The target is a RIO1 family protein from Clostridiaceae, and the sequence used here may be one domain of it.

Target sequence: MNKKIDIILQKHIDSYSVKKKFYSKKNEVYLIDVEKSDGQNMLCIFKKYIECTGNKSKETFLLKILRENGLSVPRIYFEGVDYVLLEYLAGDTLLDTIINLEKNQGESFDYERNYIVLFNVFKWLQSLHRITKDTMGRGYIFGDMNFRNFIINDEVYGIDLEDCNCRGYKEQDGGRFCAFLLTYAPIFTKWKLLATKQSVEIMTEEFGYDIHLLKNEIEKELSEINKRRGIKIPYDVIEKILY

Starting 73-residue minibinder: MSEDEEVKAIQKELAELIKSGKFKKLSGEEFQGYFDKLFAHAEHPVVKKFLDEAAKGKVPAVLEKYAKFLKKK

A model of the two together, with the target as the first chain:
């Protein structure tokens, strides 16, 4: 246990134990089991920001605005200059959810079941954009569309808001979503082609995404993934998911 | 430049943008740039108060309130 983290936690919490340290390139992130004064236990996320260039302040600012306006994001329990204790969100990640849907369905793609999952992710993204547009005057995108950044339980929760920004447009989140969906293992399966096509239909028909911008962003992200991983992009993938 | 001077400069730029009507015309890149500067100074008392108020209310309205303080000097 890091003595520096114990010094911080002891200021706020009488009884706790560190359960796990998550991998993080920029920060220290721990799962903490907190014993409350009533004897009940509660899991929390302790996050300490190592790069102190305003990252903590940006993330907590967004968490406060979004939660005040009803978006499903972690609650802040306490914070300091470079640390925060956040709500732990139980449930599968979106990645776990997608893996399980494909495994269970195989070649029997369940359009109704999958629609619910996919629609609720894009609904969450639309709410992020709408809330930030209304409160800040600029619509924000999520940015880091890694499926591990979404927790699926009774609701869709977005976690890790460090990459949220108003520099981009919603089709960038959409393109990243599609490219990641296609390229998580196993890559480019028939199931994933159908799920991605369904995602494109939801984004364009239900949420007003521009299909031409979306196509460009999908191609851009697939190219970037190919550069990193050396995967072969099927020549007809765009035709199969857009048309 | 000291942190106090940087914060005062950011405040002055934002106030001029609001008074001239240019704030609402900022690109997303420009908007994000100003907020990144504010977040970099989040522990400065003036910035901390602004961010706390902005988190609870509408950002343009809070910025207009803060712009008025610059007129008094």
């Amino acid at each position: 246990m890091n003595k520096k983290i114990d010094i911080i936690l002891q200021k706020h919490i009488d009884s706790y134990s560190v359960k796990k340290k998550f991998y993080s390139k920029k920060n220290e992130v721990y799962l903490i089991d907190v014993e409350k004064s009533d004897g009940q236990n509660m899991l929390c996320i302790f996050k300490k920001y190592i790069e102190c260039t305003g990252n903590k302040s940006k993330e907590t600012f967004l968490l406060k605005i979004l939660r005040e306006n009803g978006l499903s994001v972690p609650r802040i329990y306490f914070e300091g200059v470079d640390y925060v204790l956040l709500e732990y969100l139980a449930g599968d990640t979106l990645l776990d959810t997608i893996i399980n849907l494909e495994k269970n369905q195989g070649e029997s793609f369940d359009y109704e079941r999958n629609y619910i999952v996919l629609f609720n992710v894009f609904k969450w993204l639309q709410s992020l954009h709408r809330i930030t547009k209304d409160t800040m005057g600029r619509g924000y995108i999520f940015g880091d569309m890694n499926f591990r950044n979404f927790i699926i339980n009774d609701e869709v929760y977005g976690i890790d808001l460090e990459d949220c920004n108003c520099r981009g447009y919603k089709e960038q989140d959409g393109g990243r979503f599609c490219a990641f969906l296609l390229t998580y293992a196993p890559i480019f399966t028939k199931w994933k082609l159908l799920a991605t096509k369904q995602s494109v239909e939801i984004m364009t028909e239900e949420f007003g995404y521009d299909i031409h911008l979306l196509k460009n962003e999908i191609e851009k992200e697939l190219s970037e993934i190919n550069k990193r991983r050396g995967i072969k992009i099927p020549y007809d993938v765009i035709e199969k998911i857009l048309y | 430049m000291s942190e106090d001077e940087e914060v005062k400069a950011i405040q002055k730029e934002l106030a001029e943008l609001i008074k001239s009507g240019k704030f609402k015309k900022l690109s997303g890149e420009e908007f994000q740039g100003y907020f990144d500067k504010l977040f970099a100074h989040a522990e400065h008392p003036v910035v901390k108060k602004f961010l706390d108020e902005a988190a609870k209310g509408k950002v343009p309205a809070v910025l207009e309130k803060y712009a008025k303080f610059l007129k008094k000097k």

The site on the target combined a helical surface bearing Ser57, Lys58 and Phe61, a helix end at Asp134 to Met136, and loops carrying Arg138, Cys166 and Arg167. All structures and outcomes here were computed, and no affinity was measured.

## Variant 1: Glu43Met/Leu51Phe

Glu43Met/Leu51Phe was predicted to be severely damaging. Binder loop position 43 still touched the target's Val81, and position 51 in helix 3 still met its Phe61. However, the binder's Phe35 lost Phe61, and its Lys58 lost a hydrogen bond to the target's Asp134 backbone. The bulkier ring may have displaced its neighbours.

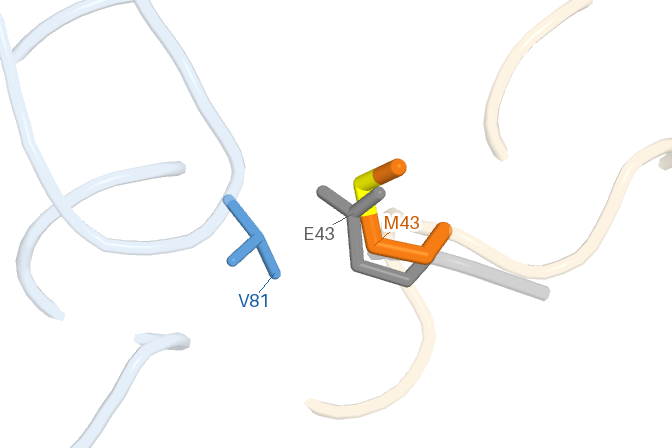
Glu43Met beside the target's Val81, with the old side chain gray, the new one orange and target residues blue. These views use one predicted model apiece and draw its polar contacts as dashes; the description keeps to bonds found in a majority of the models.

## Variant 2: Phe69Glu/Lys73Gln

The prediction for Phe69Glu/Lys73Gln was advantageous, and both changes were carried forward. Neither binder position, in helix 4 and the tail, touched the target steadily before or after, so contacts did not explain the gain.

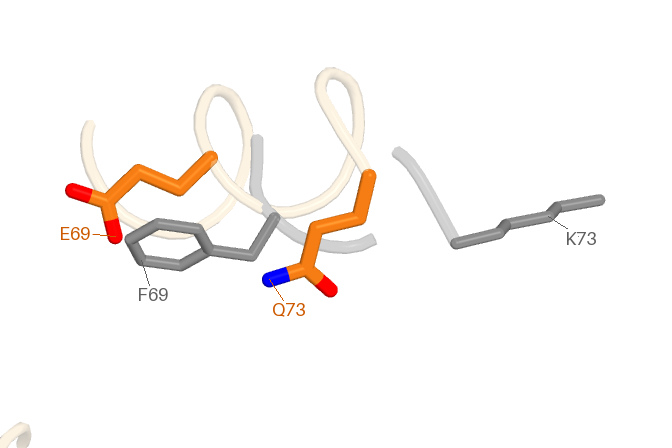
Phe69Glu/Lys73Gln, with no target residue near enough to draw.

## Variant 3: Lys24Gln/Ala54Val

Lys24Gln/Ala54Val was predicted to be damaging relative to variant 2, the best design so far. Binder loop position 24 still grazed the target's Arg138, and Val54 in helix 3 kept alanine's contact with target Phe61. The binder's Phe31, Phe35 and Ala55 each lost a contact, suggesting that branched valine had wedged the surfaces apart.

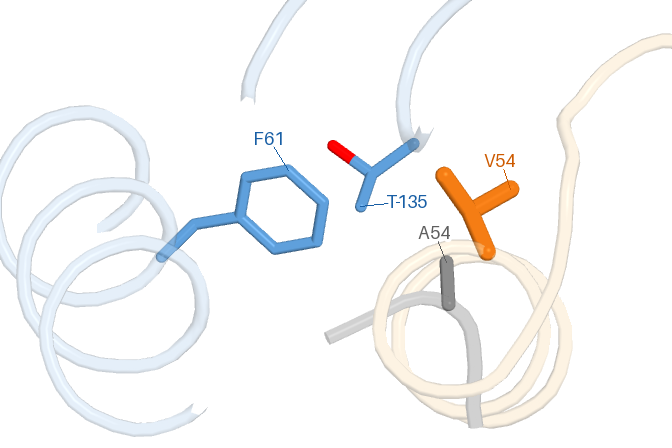
Ala54Val with the target's Phe61 and Thr135.

## Variant 4: Phe31Tyr/Leu51Thr

Phe31Tyr/Leu51Thr also came out as damaging in the prediction. In binder helix 2, Tyr31 exchanged packing against the target's Met136 for a hydrogen bond to its backbone. Thr51 still reached target Phe61, but offered less nonpolar surface than leucine. Either change could have been responsible.

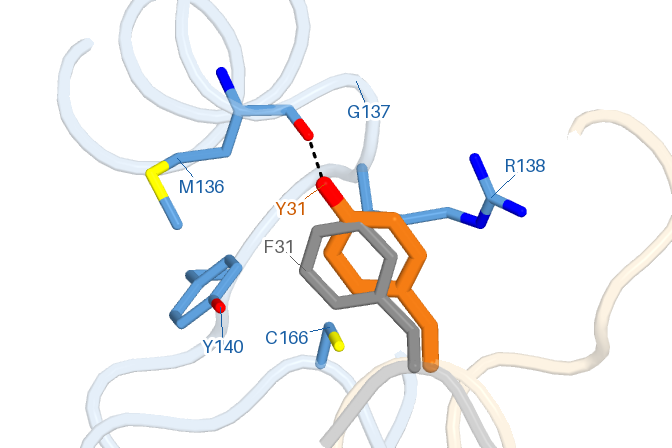
Phe31Tyr among the target's Met136, Arg138, Tyr140 and Cys166.

## Variant 5: Gly28Gln/Phe39Leu

Gly28Gln/Phe39Leu was predicted to be highly damaging, and no reliable complex emerged. In binder helix 2, Gly28 had lain near the target's Cys166 and Arg167, while Phe39 had covered its Gly54, Ser57, Lys58 and Phe61. Losing that broad ring was a plausible cause, as was crowding at position 28.

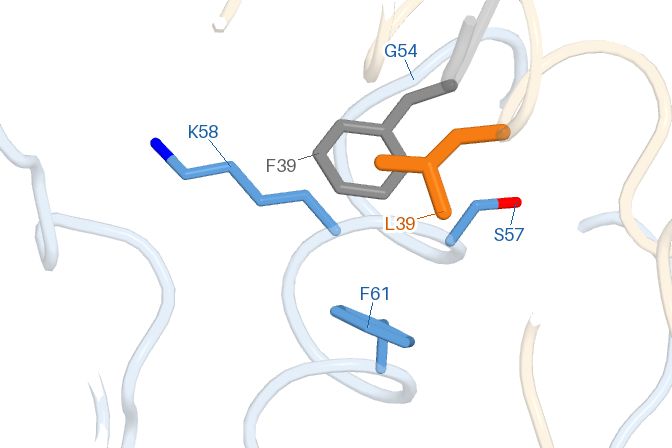
Phe39Leu with the target's Gly54, Ser57, Lys58 and Phe61.

## Variant 6: Phe39Tyr/Val59Thr

Phe39Tyr/Val59Thr was predicted to be tolerated, but brought no gain and was not kept. The binder's Tyr39 preserved the ring and its contacts. In helix 4, Thr59, shaped much like valine, stopped packing against the target's Thr135 but kept their backbone hydrogen bond and still touched target Met136.

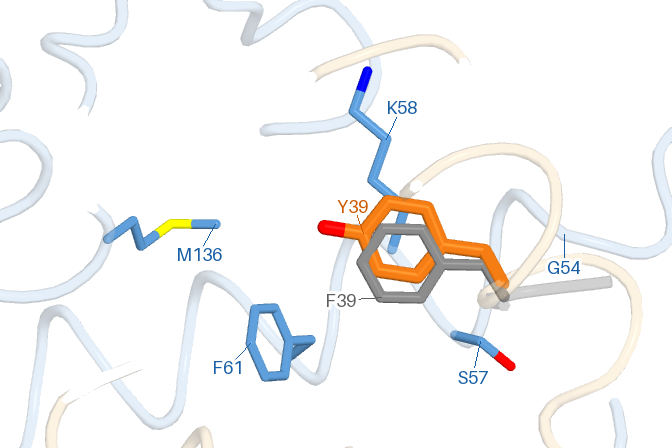
Phe39Tyr with the target's Gly54, Ser57, Lys58, Phe61 and Met136.

## Variant 7: Ala55Val/Tyr66Thr

Ala55Val/Tyr66Thr was predicted to be advantageous and became the best design so far. Like alanine, the binder's Val55 in helix 3 rested against the target's Phe61 and Lys64, perhaps filling the space better. Position 66 in helix 4 had no steady target contact either way. The pair succeeded although the binder's Phe23 and Phe35 lost contacts, and neither change could be credited alone.

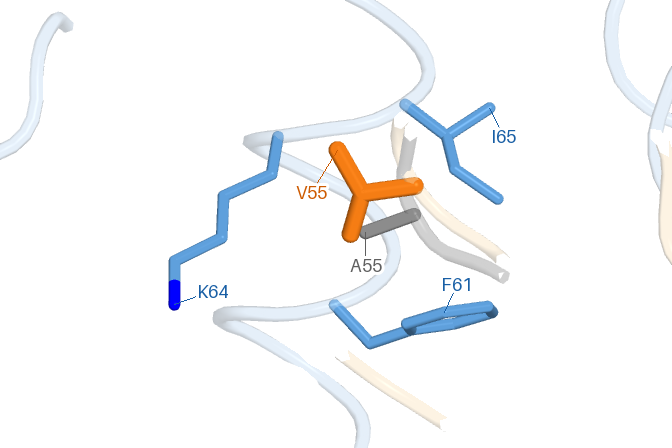
Ala55Val beside the target's Phe61, Lys64 and Ile65.

## Variant 8: Phe39Arg/Lys58Asn

With Phe39Arg/Lys58Asn, the prediction was severely damaging and gave no dependable binding arrangement. Arginine replaced the binder's broadly contacting ring with a flexible positive group, poorly suited to a patch containing the target's Lys58. The binder's own Lys58, in a loop, had only brushed target Asp134 and Thr135, making position 39 the likelier cause.

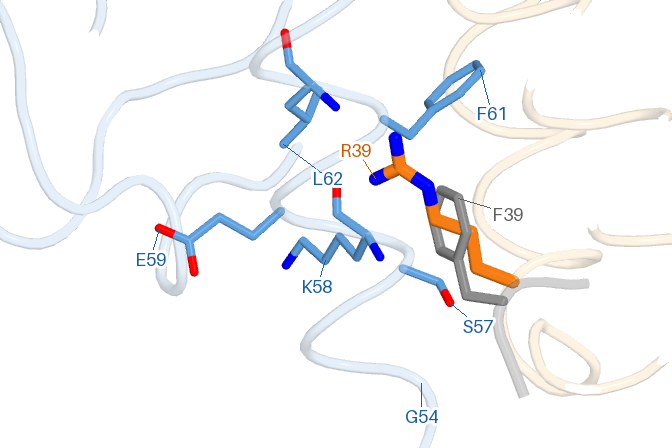
Phe39Arg, laid onto the earlier design's pose, near the target's Gly54, Ser57, Lys58 and Phe61.

## Variant 9: Phe39Leu/Ala54Gly

Phe39Leu/Ala54Gly was predicted to be strongly damaging. The binder's Leu39 reached the target's Ser57 and Lys58 but no longer its Gly54 or Phe61. Binder position 54, stripped of its methyl group, now only skimmed Phe61. Both changes thinned the packing around that ring, and glycine may also have loosened helix 3.

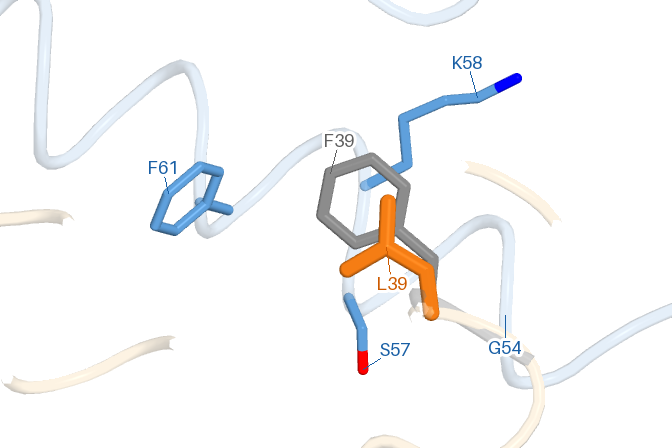
Phe39Leu against the target's Gly54, Ser57, Lys58 and Phe61.

## Variant 10: Lys24Gly/Phe35Arg

A heavily damaging effect was predicted for Lys24Gly/Phe35Arg. Binder position 24 lost its faint contact with the target's Arg138. In helix 2, Arg35 abandoned target Met136 and hydrogen-bonded to Tyr140, while the binder's Asp36 switched its salt bridge from target Arg167 to target Lys58. The new polar contacts apparently could not offset the losses.

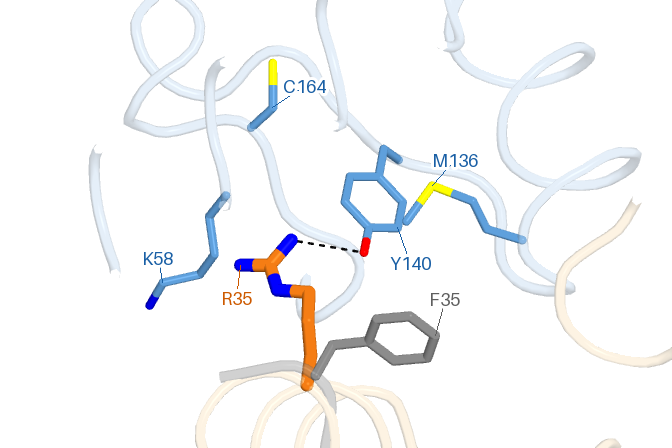
Phe35Arg with the target's Lys58, Met136, Tyr140 and Cys164.

## Variant 11: Leu26Ile

Leu26Ile was predicted to be tolerated, and variant 7 remained the best design so far. This binder loop residue hydrogen-bonded to the target's Arg138 through its backbone in both forms, which probably explained why a similar side chain made little difference.

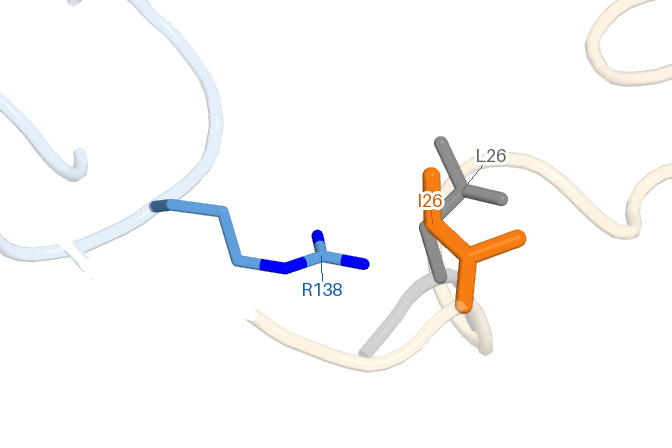
Leu26Ile beside the target's Arg138.

## Variant 12: Phe35Met

Phe35Met, too, was tolerated in the prediction and was not adopted. The binder's phenylalanine had packed against the target's Met136, whereas methionine only grazed Met136 and Tyr140. Binder Glu29 also lost its salt bridge to target Arg167. A flexible nonpolar side chain seemed sufficient at position 35.

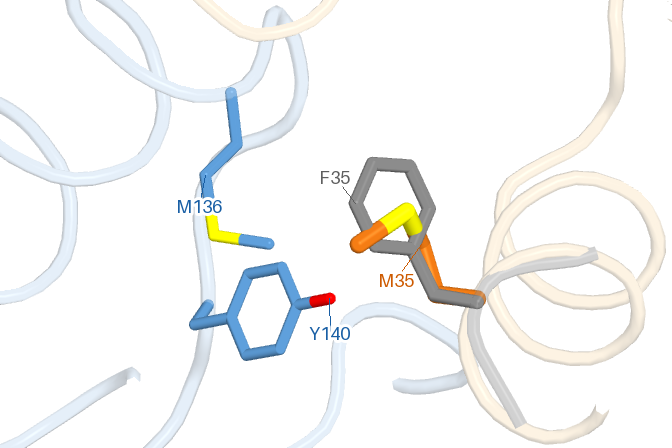
Phe35Met near the target's Met136 and Tyr140.

## Variant 13: Val59Leu

Val59Leu was predicted to be damaging. The binder's Leu59 retained the backbone hydrogen bond to the target's Thr135 and the packing on its Met136, so lost contacts were not the explanation. Since threonine had been tolerated, this position may prefer a compact side chain that branches close to the backbone.

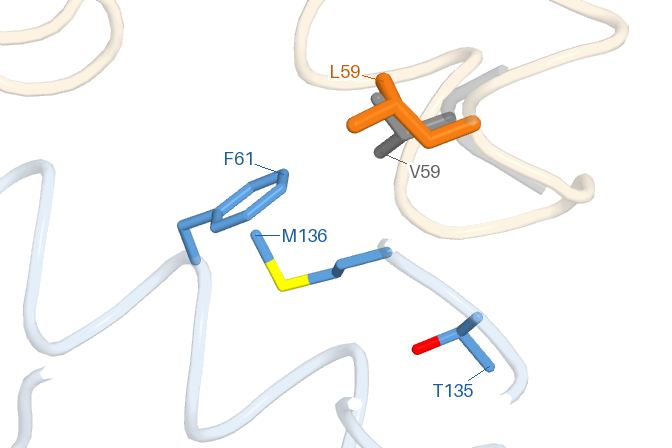
Val59Leu with the target's Phe61, Thr135 and Met136.

## Variant 14: Phe31Glu

On its own, Phe31Glu was predicted to be advantageous, and it was carried forward. The binder's ring had touched the target's Met136, Arg138, Tyr140 and Cys166. Glutamate kept only Arg138 and Cys166, but formed a salt bridge with the arginine. The binder's Lys58 also paired with target Asp134, and its Pro60 settled against Met136. Matching charges apparently mattered more here than broad nonpolar coverage.

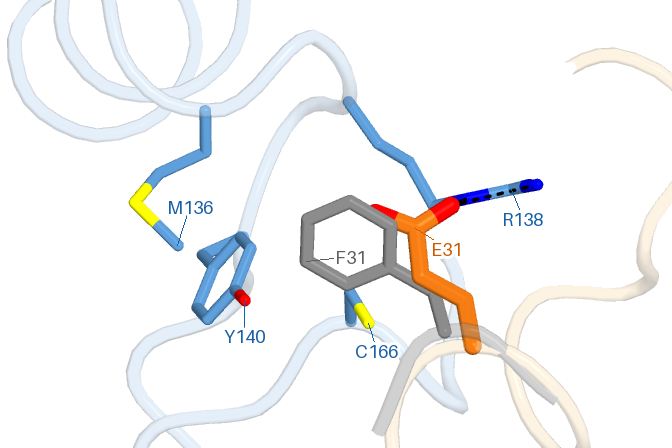
Phe31Glu among the target's Met136, Arg138, Tyr140 and Cys166.

## Variant 15: Gly28Asn/Val46Ile

Against this new best design so far, Gly28Asn/Val46Ile was predicted to be damaging. Where glycine had made only light contact, the binder's Asn28 hydrogen-bonded to the target's Arg138 and Cys166 backbone. Position 46 in helix 3 stayed clear of the target. The added bonds did not account for the decline, which might have reflected crowding or altered packing within the binder.

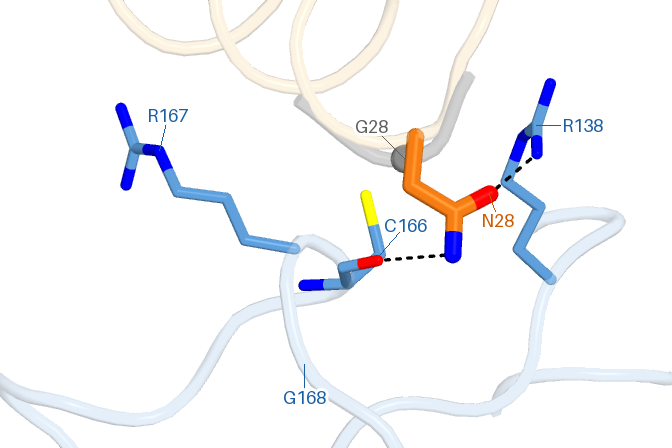
Gly28Asn beside the target's Arg138, Cys166, Arg167 and Gly168.

## Variant 16: Glu43Ala/Val55Met

Glu43Ala/Val55Met was predicted to be tolerated, leaving the best design so far unchanged. The binder's Ala43 lost the target's Val81, while Met55 reached target Ile65 as well as Phe61 and Lys64. Either both changes mattered little, or their effects cancelled.

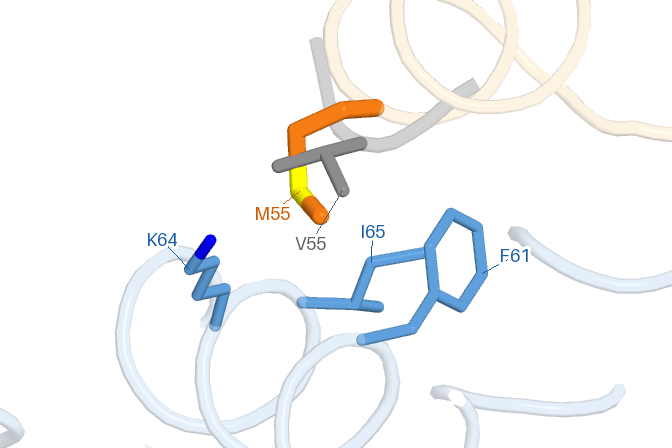
Val55Met against the target's Phe61, Lys64 and Ile65.

## Variant 17: Gly28Asn/Glu31Phe

Gly28Asn/Glu31Phe was predicted to be severely damaging. The binder's Asn28 again made its hydrogen bonds, but restoring Phe31 removed the salt bridge to the target's Arg138, and binder Pro60 lost target Met136. The decline exceeded that of variant 15, which also carried Asn28, supporting the value of Glu31.

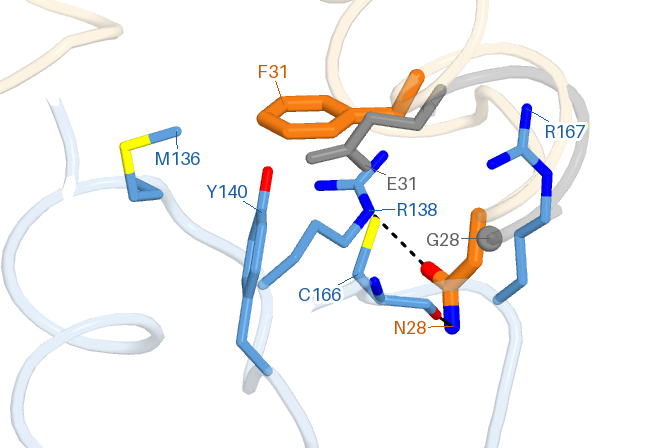
Gly28Asn/Glu31Phe with the target's Met136, Arg138, Tyr140, Cys166 and Arg167.

## Variant 18: Pro60Thr

The predicted effect of Pro60Thr was damaging. In binder helix 4, proline had packed against the target's Met136, whereas threonine made no steady contact. The salt bridge from binder Lys58 to target Asp134 also disappeared, suggesting that rigid proline had helped position this segment.

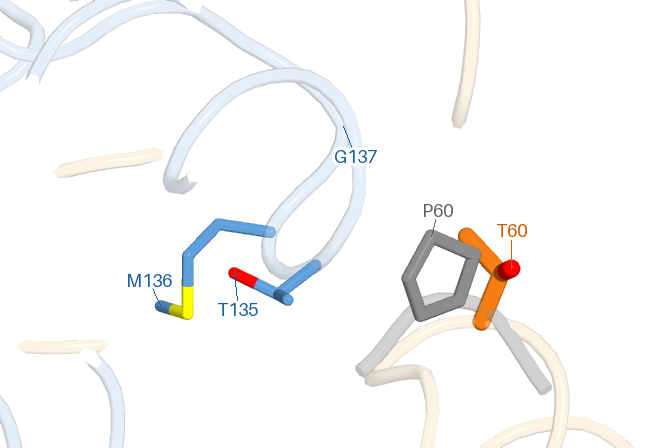
Pro60Thr near the target's Thr135, Met136 and Gly137.

The best design overall was variant 14, carrying Phe31Glu/Ala55Val/Tyr66Thr/Phe69Glu/Lys73Gln. It had a confidently modelled interface and was predicted to be far better than the starting design.

Final sequence: MSEDEEVKAIQKELAELIKSGKFKKLSGEEEQGYFDKLFAHAEHPVVKKFLDEAVKGKVPAVLEKTAKELKKQ

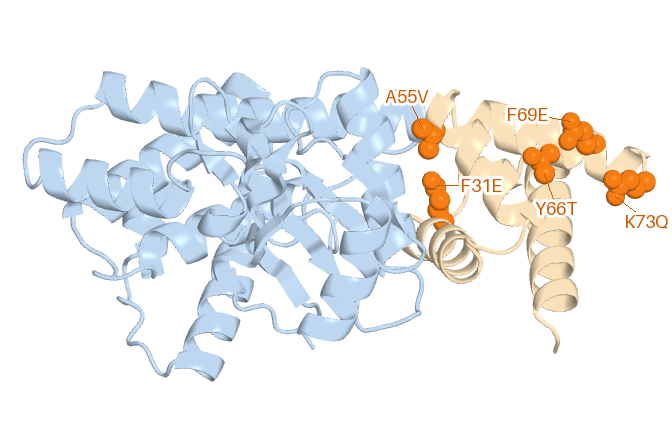
The whole final complex, with the target pale blue, the binder pale orange and side chains that differ from the start as orange spheres.

The predictions favored a binder that covers the target's Phe61 with an aromatic ring at position 39, supported by Leu51, a small Ala54 and valine or methionine at 55. Near the target's Met136, they favored a nonpolar residue at 35, a compact one at 59 and proline at 60. The clearest single gain came from binder Glu31 facing target Arg138. Other charge pairs joined binder Glu29 and Asp36 to target Arg167, and binder Lys58 to target Asp134, while binder Gln32 hydrogen-bonded to the target's Cys166 backbone.

The predictions argued against leucine at binder position 59 and threonine at 60. They also disfavored losing the ring at 39, placing arginine at 35, replacing Gly28 and resizing 51 or 54, although those changes were only tested in pairs.